Reading a nanobody interface on a TfoX domain

A proline, its rigid ring set in a loop of the target, is the landmark of this site. The target is a TfoX N-terminal domain-containing protein from a Bdellovibrionales bacterium, and the binder is a nanobody, numbered sequentially along its chain. All structures and binding outcomes here are computer predictions, not measurements.

Target: MEHFLEPLMDHPSYFSKRMFGGLAIYYEDLMVLVLTETPGDREWRGTKYNFDLWNGVLICTDRDRQPGLHENFKGLVSHPVLGKWLYLPMSDSEFESTFTQLVGAIGTNSPLIGIVPGARSKKRQTKGRKKKSGRAQRR

Starting nanobody: QVQLQESGGGLVQAGGSLRLSCAASGSIGSIKRSGWYRQAPGKQREFVAISSSTNIEYAGSVKGRFTISRDNAKNTVYLQMNSLEPEDTAVYYCNVIRSRRDYWGQGTQVTVSA

Modelled complex:
């Protein structure tokens, strides 16, 4: 599935890195996608799914931006394990077309895709761990 | 170290306009992305408008009515909100991504009365 990324590969900011059984894709200093190619696993915590959980494209985003991605792209689902990200299973009937459109959006710097590498879950914007000063805890 | 301060919220009648401002304290450097998000009572927070260096996305519910912009000399991000509707009532939050960090403001209330 890496050949779908060819439109991005000539850009100086493009690179990929193996992580956690997938291939992480970076563009413009953000992690934008994780490619997974491990078919067969369709179950999480006793629930069976009609798609492989780790055979497709993870879209790096957050819960706040998910509605915008659903408006712009069909066939994306919430990932059962990585719930802040969206997922395009390879079994989706429009997989190739949708993946091509996602790559095009990344190439034009869509602000709906991409996270700061190493960023933690945003429950911290509620908080807070790093800020020990004051009320930050701002609850 | 950078703090973001929103201002410009308040009470306005339907059909009215408001301009939100988000001023950064301290050096903010090169901004990768800036945006506005909102959370209405009982709802999840959602994006409203986000800009990158070459692209802007608006939530479908605000397209044509809201405009995001930035004044680099003042380190300030704006959201111009026109033709406001009661469904726009929410707390609005500013977000800025710089390099390897993202920053959030504390929020400003916008209330649109019928």
């Amino acid at each position: 599935m890496e050949h779908f990324l060819e439109p991005l590969m000539d850009h100086p900011s493009y690179f990929s890195k193996r992580m956690f059984g997938g291939l992480a894709i970076y563009y413009e200093d953000l992690m934008v996608l994780v490619l997974t190619e491990t078919p067969g696993d369709r179950e999480w915590r006793g629930t069976k799914y009609n798609f492989d959980l780790w055979n497709g494209v993870l879209i790096c985003t957050d819960r706040d931006r998910q509605p915008g991605l659903h408006e712009n792209f069909k066939g994306l689902v919430s990932h059962p394990v990585l719930g802040k990200w969206l997922y395009l299973p390879m079994s989706d009937s429009e997989f190739e077309s949708t993946f091509t459109q996602l790559v095009g959006a990344i190439g034009t710097n869509s602000p709906l895709i991409g996270i700061v590498p190493g960023a933690r879950s945003k429950k911290r914007q509620t908080k807070g761990r790093k800020k020990k000063s004051g009320r930050a805890q701002r609850r | 170290q950078v703090q973001l301060q929103e201002s410009g919220g308040g009470l306005v009648q339907a059909g009215g306009s408001l301009r939100l401002s988000c001023a950064a304290s301290g050096s903010i450097g090169s901004i990768k992305r800036s945006g506005w998000y909102r959370q209405a009572p009982g709802k999840q927070r959602e994006f409203v408008a986000i800009s990158s260096s070459t692209n802007i996305e608006y939530a479908g519910s605000v397209k044509g009515r809201f405009t995001i912009s930035r004044d680099n000399a003042k380190n300030t991000v704006y959201l111009q909100m026109n033709s406001l509707e009661p469904e726009d009532t929410a707390v609005y939050y500013c977000n800025v991504i710089r390099s390897r960090r993202d920053y959030w403001g504390q929020g400003t209330q916008v209330t649109v009365s019928a």

The landmark is target Pro111. Each variant mutates the template, meaning the best nanobody so far, and is compared with it.

Should K32R/T54V go into affinity maturation?

Result: No; it is predicted to undermine binding severely. In CDR1, Arg32 keeps lysine's salt bridge to target Asp29 and adds Glu28. In CDR2, Val54 lacks the hydroxyl that hydrogen-bonded to target Asn109, though binder Ser53 takes up that role. These contacts do not explain so large a loss.

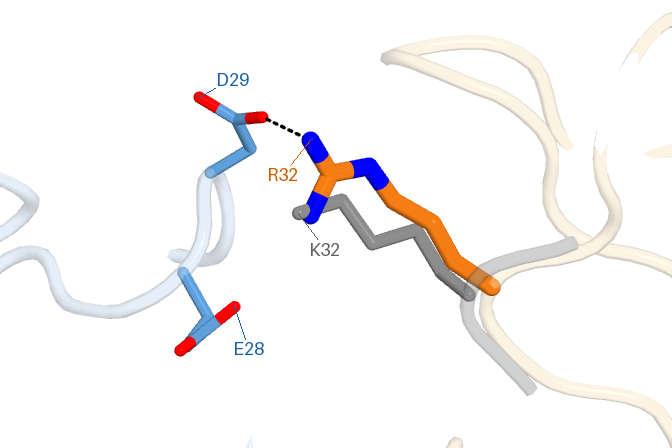
K32R beside target Glu28 and Asp29, with the old side chain gray, the new one orange and target residues blue. Here and below, any dashes link polar atoms that lie close in one sampled model; the text goes by what most predictions agree on, which may be fewer bonds.

Does the I50V variant show enhanced predicted affinity over the template?

Result: Yes, enhanced, and it becomes the template. Shortening this CDR2 side chain keeps its contact with target Pro111 but gives up Arg65. The pose shifts, bringing binder Ser52 against target Asn109 and binder Asn55 against target Ser110, while binder Thr54 loses its hydrogen bond. The smaller valine may let CDR2 settle more comfortably.

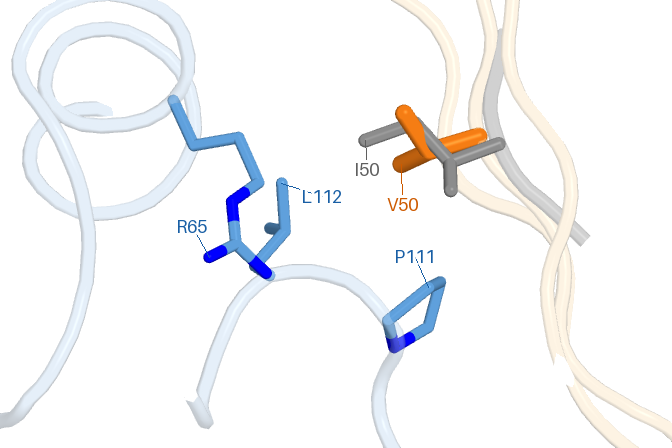
I50V with target Arg65, Pro111 and Leu112.

Is the modelled effect of N55S enhancing, neutral or detrimental?

Result: Neutral, so the template stays. Asn55 in CDR2 hydrogen-bonds to the backbone of target Thr108 and lies along Asn109, Ser110 and Pro111. Serine only grazes them in a shifted pose, suggesting that asparagine's reach is dispensable.

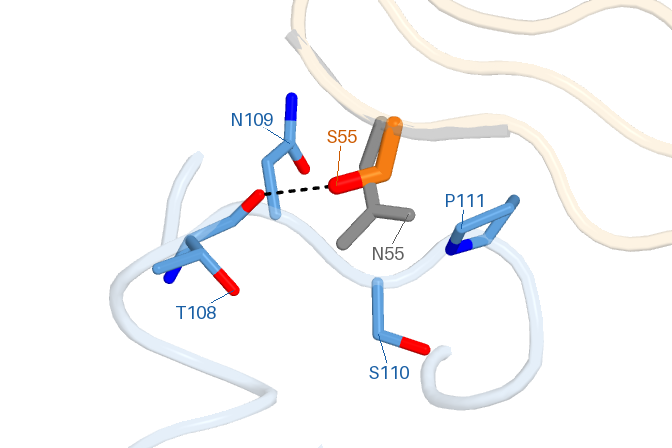
N55S with target Thr108 through Pro111.

Is predicted binding worse or better with R33F/S53G?

Result: Much worse. The variant cannot be docked reliably. Arg33 in CDR1 donates hydrogen bonds to the backbone of target Ser110 and Ile113, which a phenylalanine ring cannot do. Binder Ser53 only brushes target Asn109, so losing arginine is the likelier cause, although the mutations are not separated.

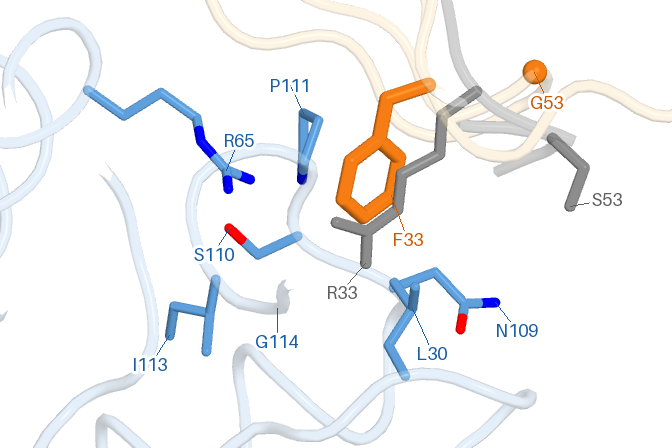
R33F/S53G with target Leu30, Arg65 and the loop around Pro111.

How would you describe the expected impact of S52Q/D102Y on binding?

Result: Positive, most likely; this is the new template. In CDR2, Gln52 gives up serine's hydrogen bond to the target Asn109 backbone but reaches Pro111. In CDR3, Asp102 hardly meets the target, whereas tyrosine rests on Val116 and Ala119 and hydrogen-bonds to the Val116 backbone. As the pose shifts, binder Lys32 loses its bridge to target Asp29, and binder Arg33 exchanges target Ser110 for Gly114. Covering more nonpolar surface plausibly helps, but the credit belongs to the pair.

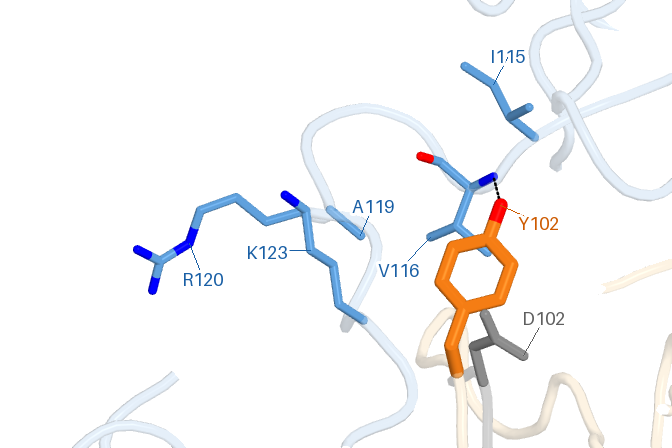
D102Y with target Ile115, Val116 and Ala119.

Should N55S/R100L go into affinity maturation?

Result: No; computed binding falls sharply. Binder Ser55 keeps the hydrogen bond to target Thr108, but Leu100 in CDR3 cannot replace arginine's salt bridge to target Asp29. Since N55S was tolerated earlier, suspicion falls on the lost bridge.

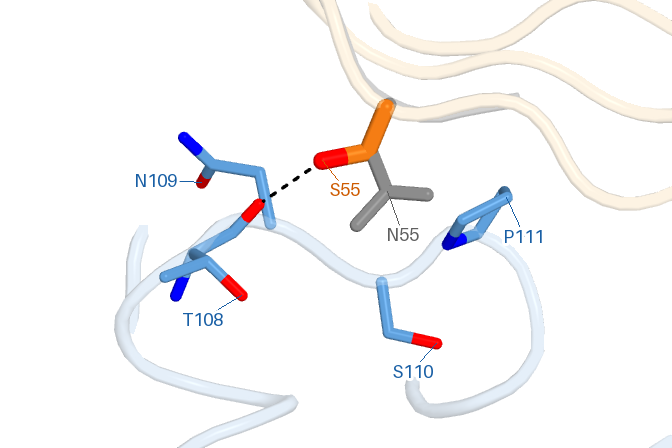
N55S with target Thr108, Asn109 and Pro111.

Does N55G enhance predicted affinity?

Result: No, it is greatly diminished. No dependable pose emerges once the binder side chain facing target Thr108, Asn109 and Pro111 is removed. Because serine is tolerated here, glycine may fail by loosening CDR2 or by leaving no polar side chain at all.

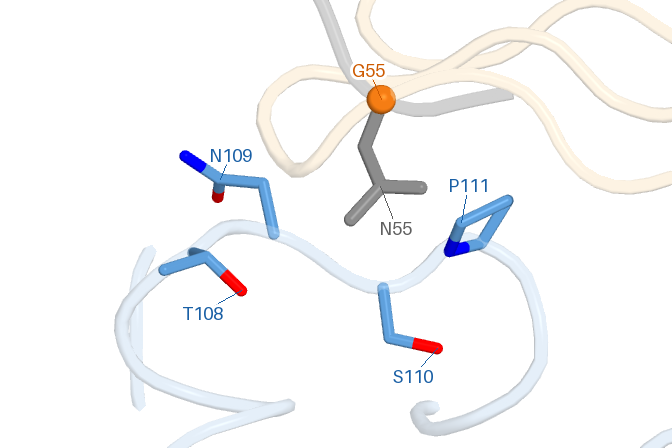
N55G laid onto the template's pose, near target Thr108 through Pro111.

Classify the predicted effect of N55S/S99N: enhancing, neutral or detrimental?

Result: Neutral, and the template is retained. Binder Ser55 holds the target Thr108 backbone but no longer lies against Asn109 or Pro111. Position 99 in CDR3 has no lasting target contact as either residue, which fits the lack of change.

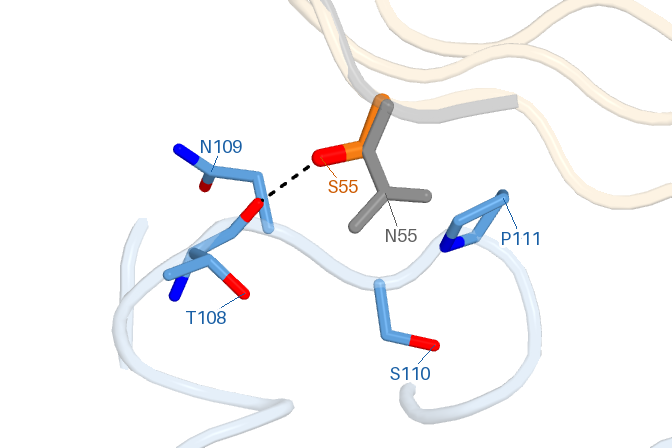
N55S beside target Thr108 through Pro111.

Is modelled binding worse or better with A59P/I97T?

Result: Neither, so neither mutation is kept. Position 59 in CDR2 only skims target Glu71, as alanine or proline. In CDR3, the smaller, more polar Thr97 largely withdraws from target Val116, while binder Gln44 gains contact with target Arg63. Isoleucine's packing appears expendable in this combination.

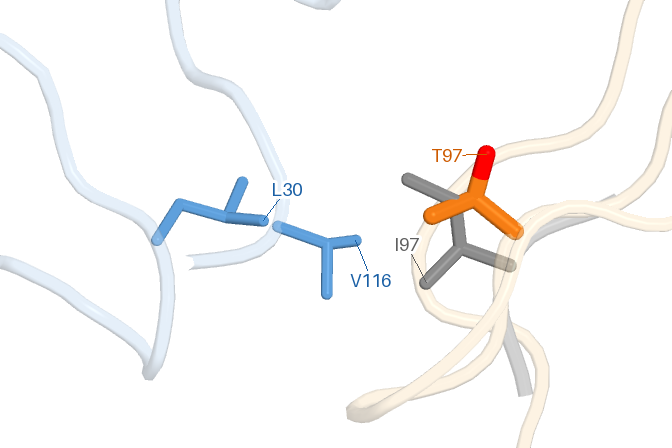
I97T with target Leu30 and Val116.

What is the expected impact of R33Y/Y102N on binding?

Result: Strongly negative, most likely. The model finds no convincing pose. Binder Arg33 had hydrogen-bonded to the backbone of target Pro111, Ile113 and Gly114, an arrangement tyrosine's hydroxyl is unlikely to reproduce. Binder Asn102 also lacks the ring that covered target Val116 and Ala119. Either loss could be responsible.

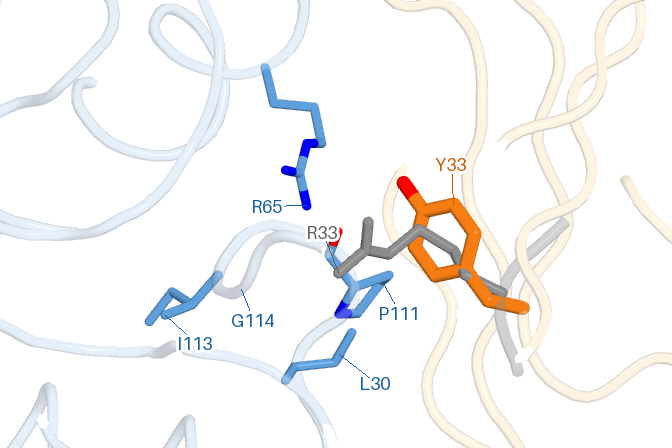
R33Y laid onto the template's pose, with target Pro111, Ile113 and Gly114.

Should K32R/E57D go into affinity maturation?

Result: No; it is predicted to weaken binding badly. The complex has no reliable pose. In the template, binder Lys32 pairs with target Glu28, while Glu57 in CDR2 hydrogen-bonds to target Asn72 and lies across Pro111 and Leu112. Both mutations conserve charge, so shape may matter: arginine is bulkier and aspartate shorter.

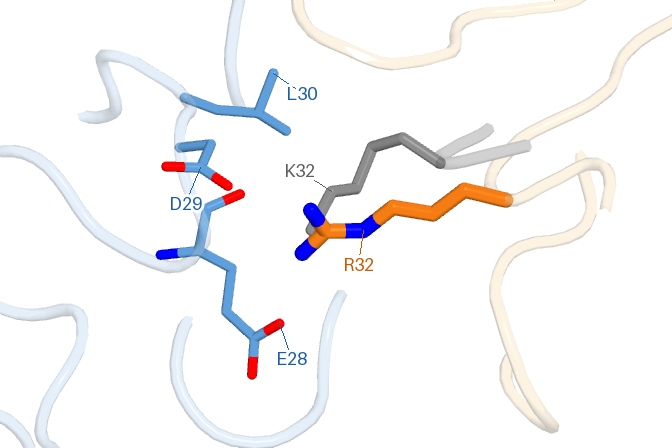
K32R laid onto the template's pose, near target Glu28, Asp29 and Leu30.

Does the R100L variant show enhanced computed affinity?

Result: No, sharply diminished. The binder's salt bridge to target Asp29 disappears, and leucine makes only glancing contact with Asp29 and Val116. Binder Phe47 also leaves target Arg65. This mutation alone suffices to account for the earlier N55S/R100L loss, and suggests that Asp29 needs a positive partner.

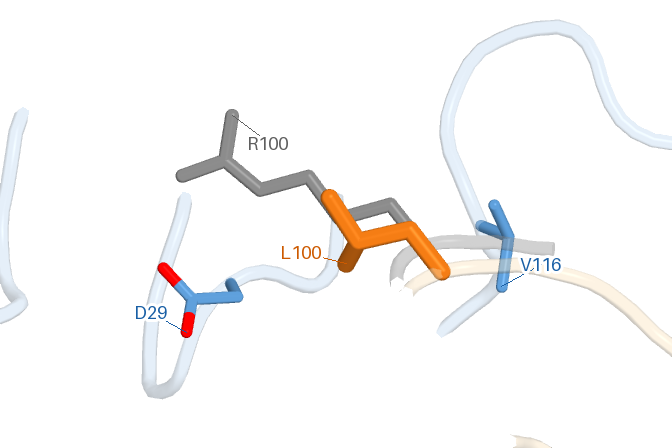
R100L with target Asp29 and Val116.

Is N55S/R98I predicted to be enhancing, neutral or detrimental?

Result: Enhancing, and both mutations enter the template. Binder Ser55 again holds the target Thr108 backbone, while position 98 in CDR3 has no stable target contact before or after. The pose shifts, and binder Lys32 packs against target Glu28. Earlier neutral results with N55S point toward an indirect effect of Ile98, perhaps on CDR3 shape, but it is not tested alone.

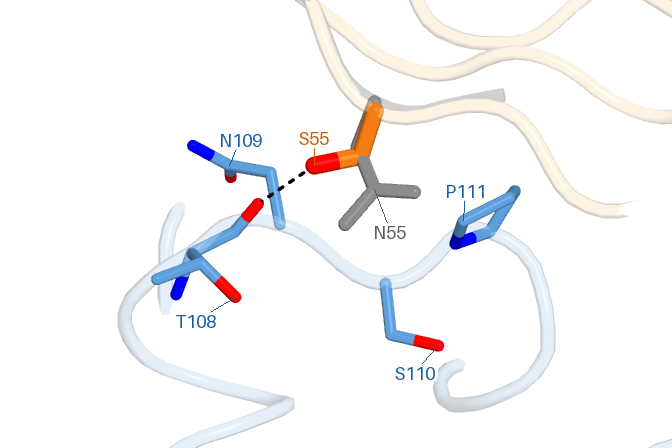
N55S shown against target Thr108 through Pro111.

Is predicted binding worse or better with V50I/Q52S?

Result: Worse. Restoring these starting residues adds contacts: binder Ile50 reaches target Arg65 and Leu112, and binder Ser52 trades target Pro111 for a hydrogen bond to the Asn109 backbone. However, the pose shifts, costing binder Lys32 its bridge to target Glu28 and binder Arg33 its bond to target Gly114. How the nanobody sits may matter more than extra local contact.

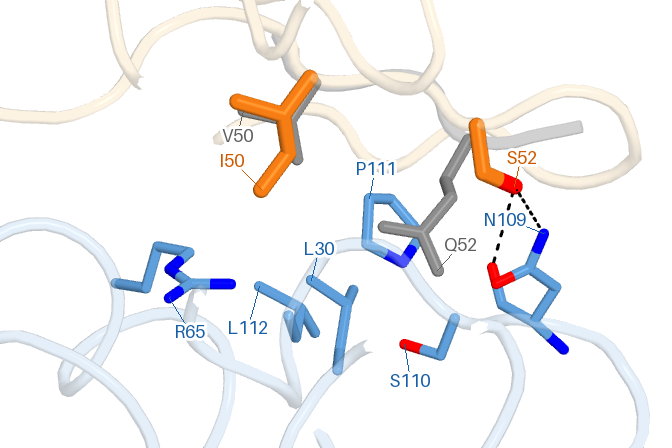
V50I/Q52S with target Arg65, Asn109, Pro111 and Leu112.

How would you describe the modelled impact of Y103G on binding?

Result: Strongly negative, most likely. Tyr103 in CDR3 scarcely touches target Gln125, yet without it the pose moves. Binder Tyr102 loses its hydrogen bond to target Val116, and framework Phe47 loses its hold on target Asp64 and Arg65. The ring probably supports the binder's own structure, which flexible glycine cannot.

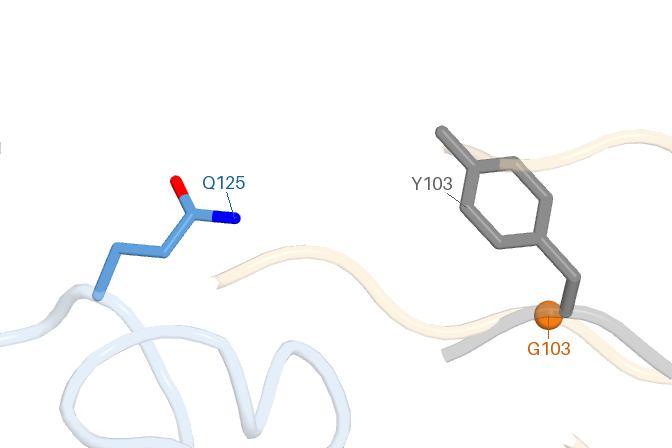
Y103G with target Gln125.

Should Q52L/I56D go into affinity maturation?

Result: No; expected binding drops steeply. No trustworthy pose is found. Binder Gln52 rests on target Pro111, and Ile56, also in CDR2, just brushes it. Branched leucine may fit poorly, or aspartate may put an unwelcome charge near the proline; the pair cannot distinguish these.

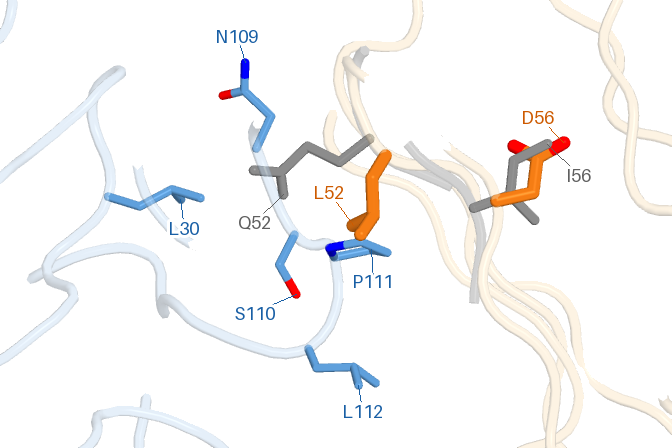
Q52L/I56D laid onto the template's pose, with target Asn109 through Leu112.

Does V50L/Y102Q enhance predicted affinity over the template?

Result: No, it is greatly diminished. The docking becomes uncertain. Binder Leu50 is larger than valine and may crowd target Pro111, while binder Gln102 lacks the aromatic face that covered target Val116 and Ala119. Neither can be blamed alone.

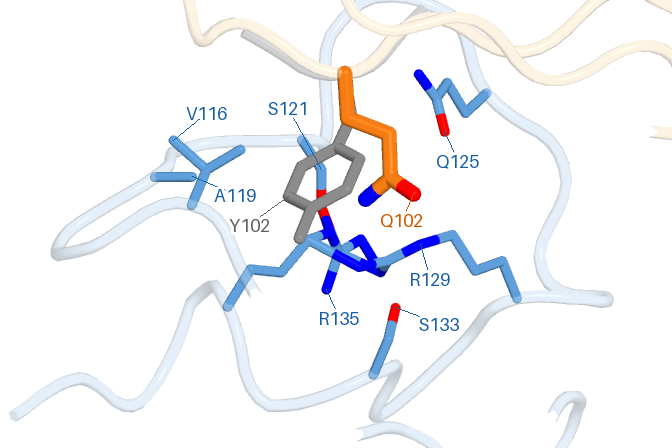
Y102Q laid onto the template's pose, with target Val116, Ala119 and Gln125.

The best design carries I50V/S52Q/N55S/R98I/D102Y. Its interface is modelled with confidence, and it is predicted to bind far better than the starting nanobody.

Final nanobody: QVQLQESGGGLVQAGGSLRLSCAASGSIGSIKRSGWYRQAPGKQREFVAVSQSTSIEYAGSVKGRFTISRDNAKNTVYLQMNSLEPEDTAVYYCNVIISRRYYWGQGTQVTVSA

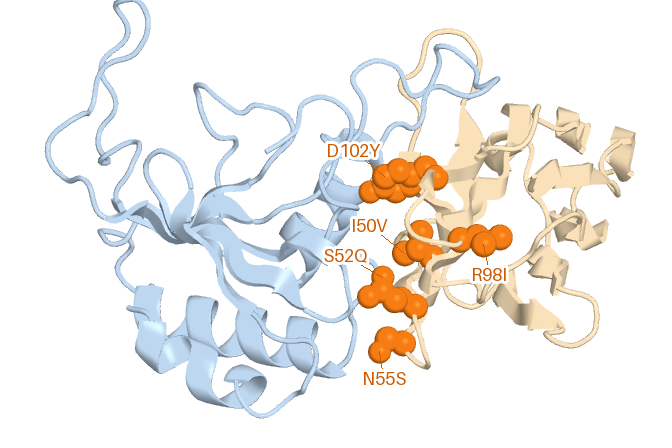
The final complex, with the target pale blue, the binder pale orange and side chains that differ from the start as orange spheres.

For the target's Pro111 loop, the predictions favor compact Val50 alongside Gln52, Glu57 spanning Pro111 and Leu112, and Arg33 donating hydrogen bonds to the backbone. Target Thr108 suits a small polar residue, serine or asparagine, at binder position 55. Target Glu28 and Asp29 call for positive partners, Lys32 and Arg100, and the nonpolar Val116 and Ala119 suit the ring of binder Tyr102. Framework Tyr37, Arg45 and Phe47 meet target Asp64, but are never varied.

The predictions argue most directly against glycine at binder positions 55 and 103 and leucine at 100. With less certainty, since these come only in pairs, they disfavor aromatics at 33, arginine at 32, leucine at 50 or 52, aspartate at 56 or 57, and amides at 102. Above all, they favor a binder that fits the proline loop without crowding it and keeps its salt bridges to the acidic patch.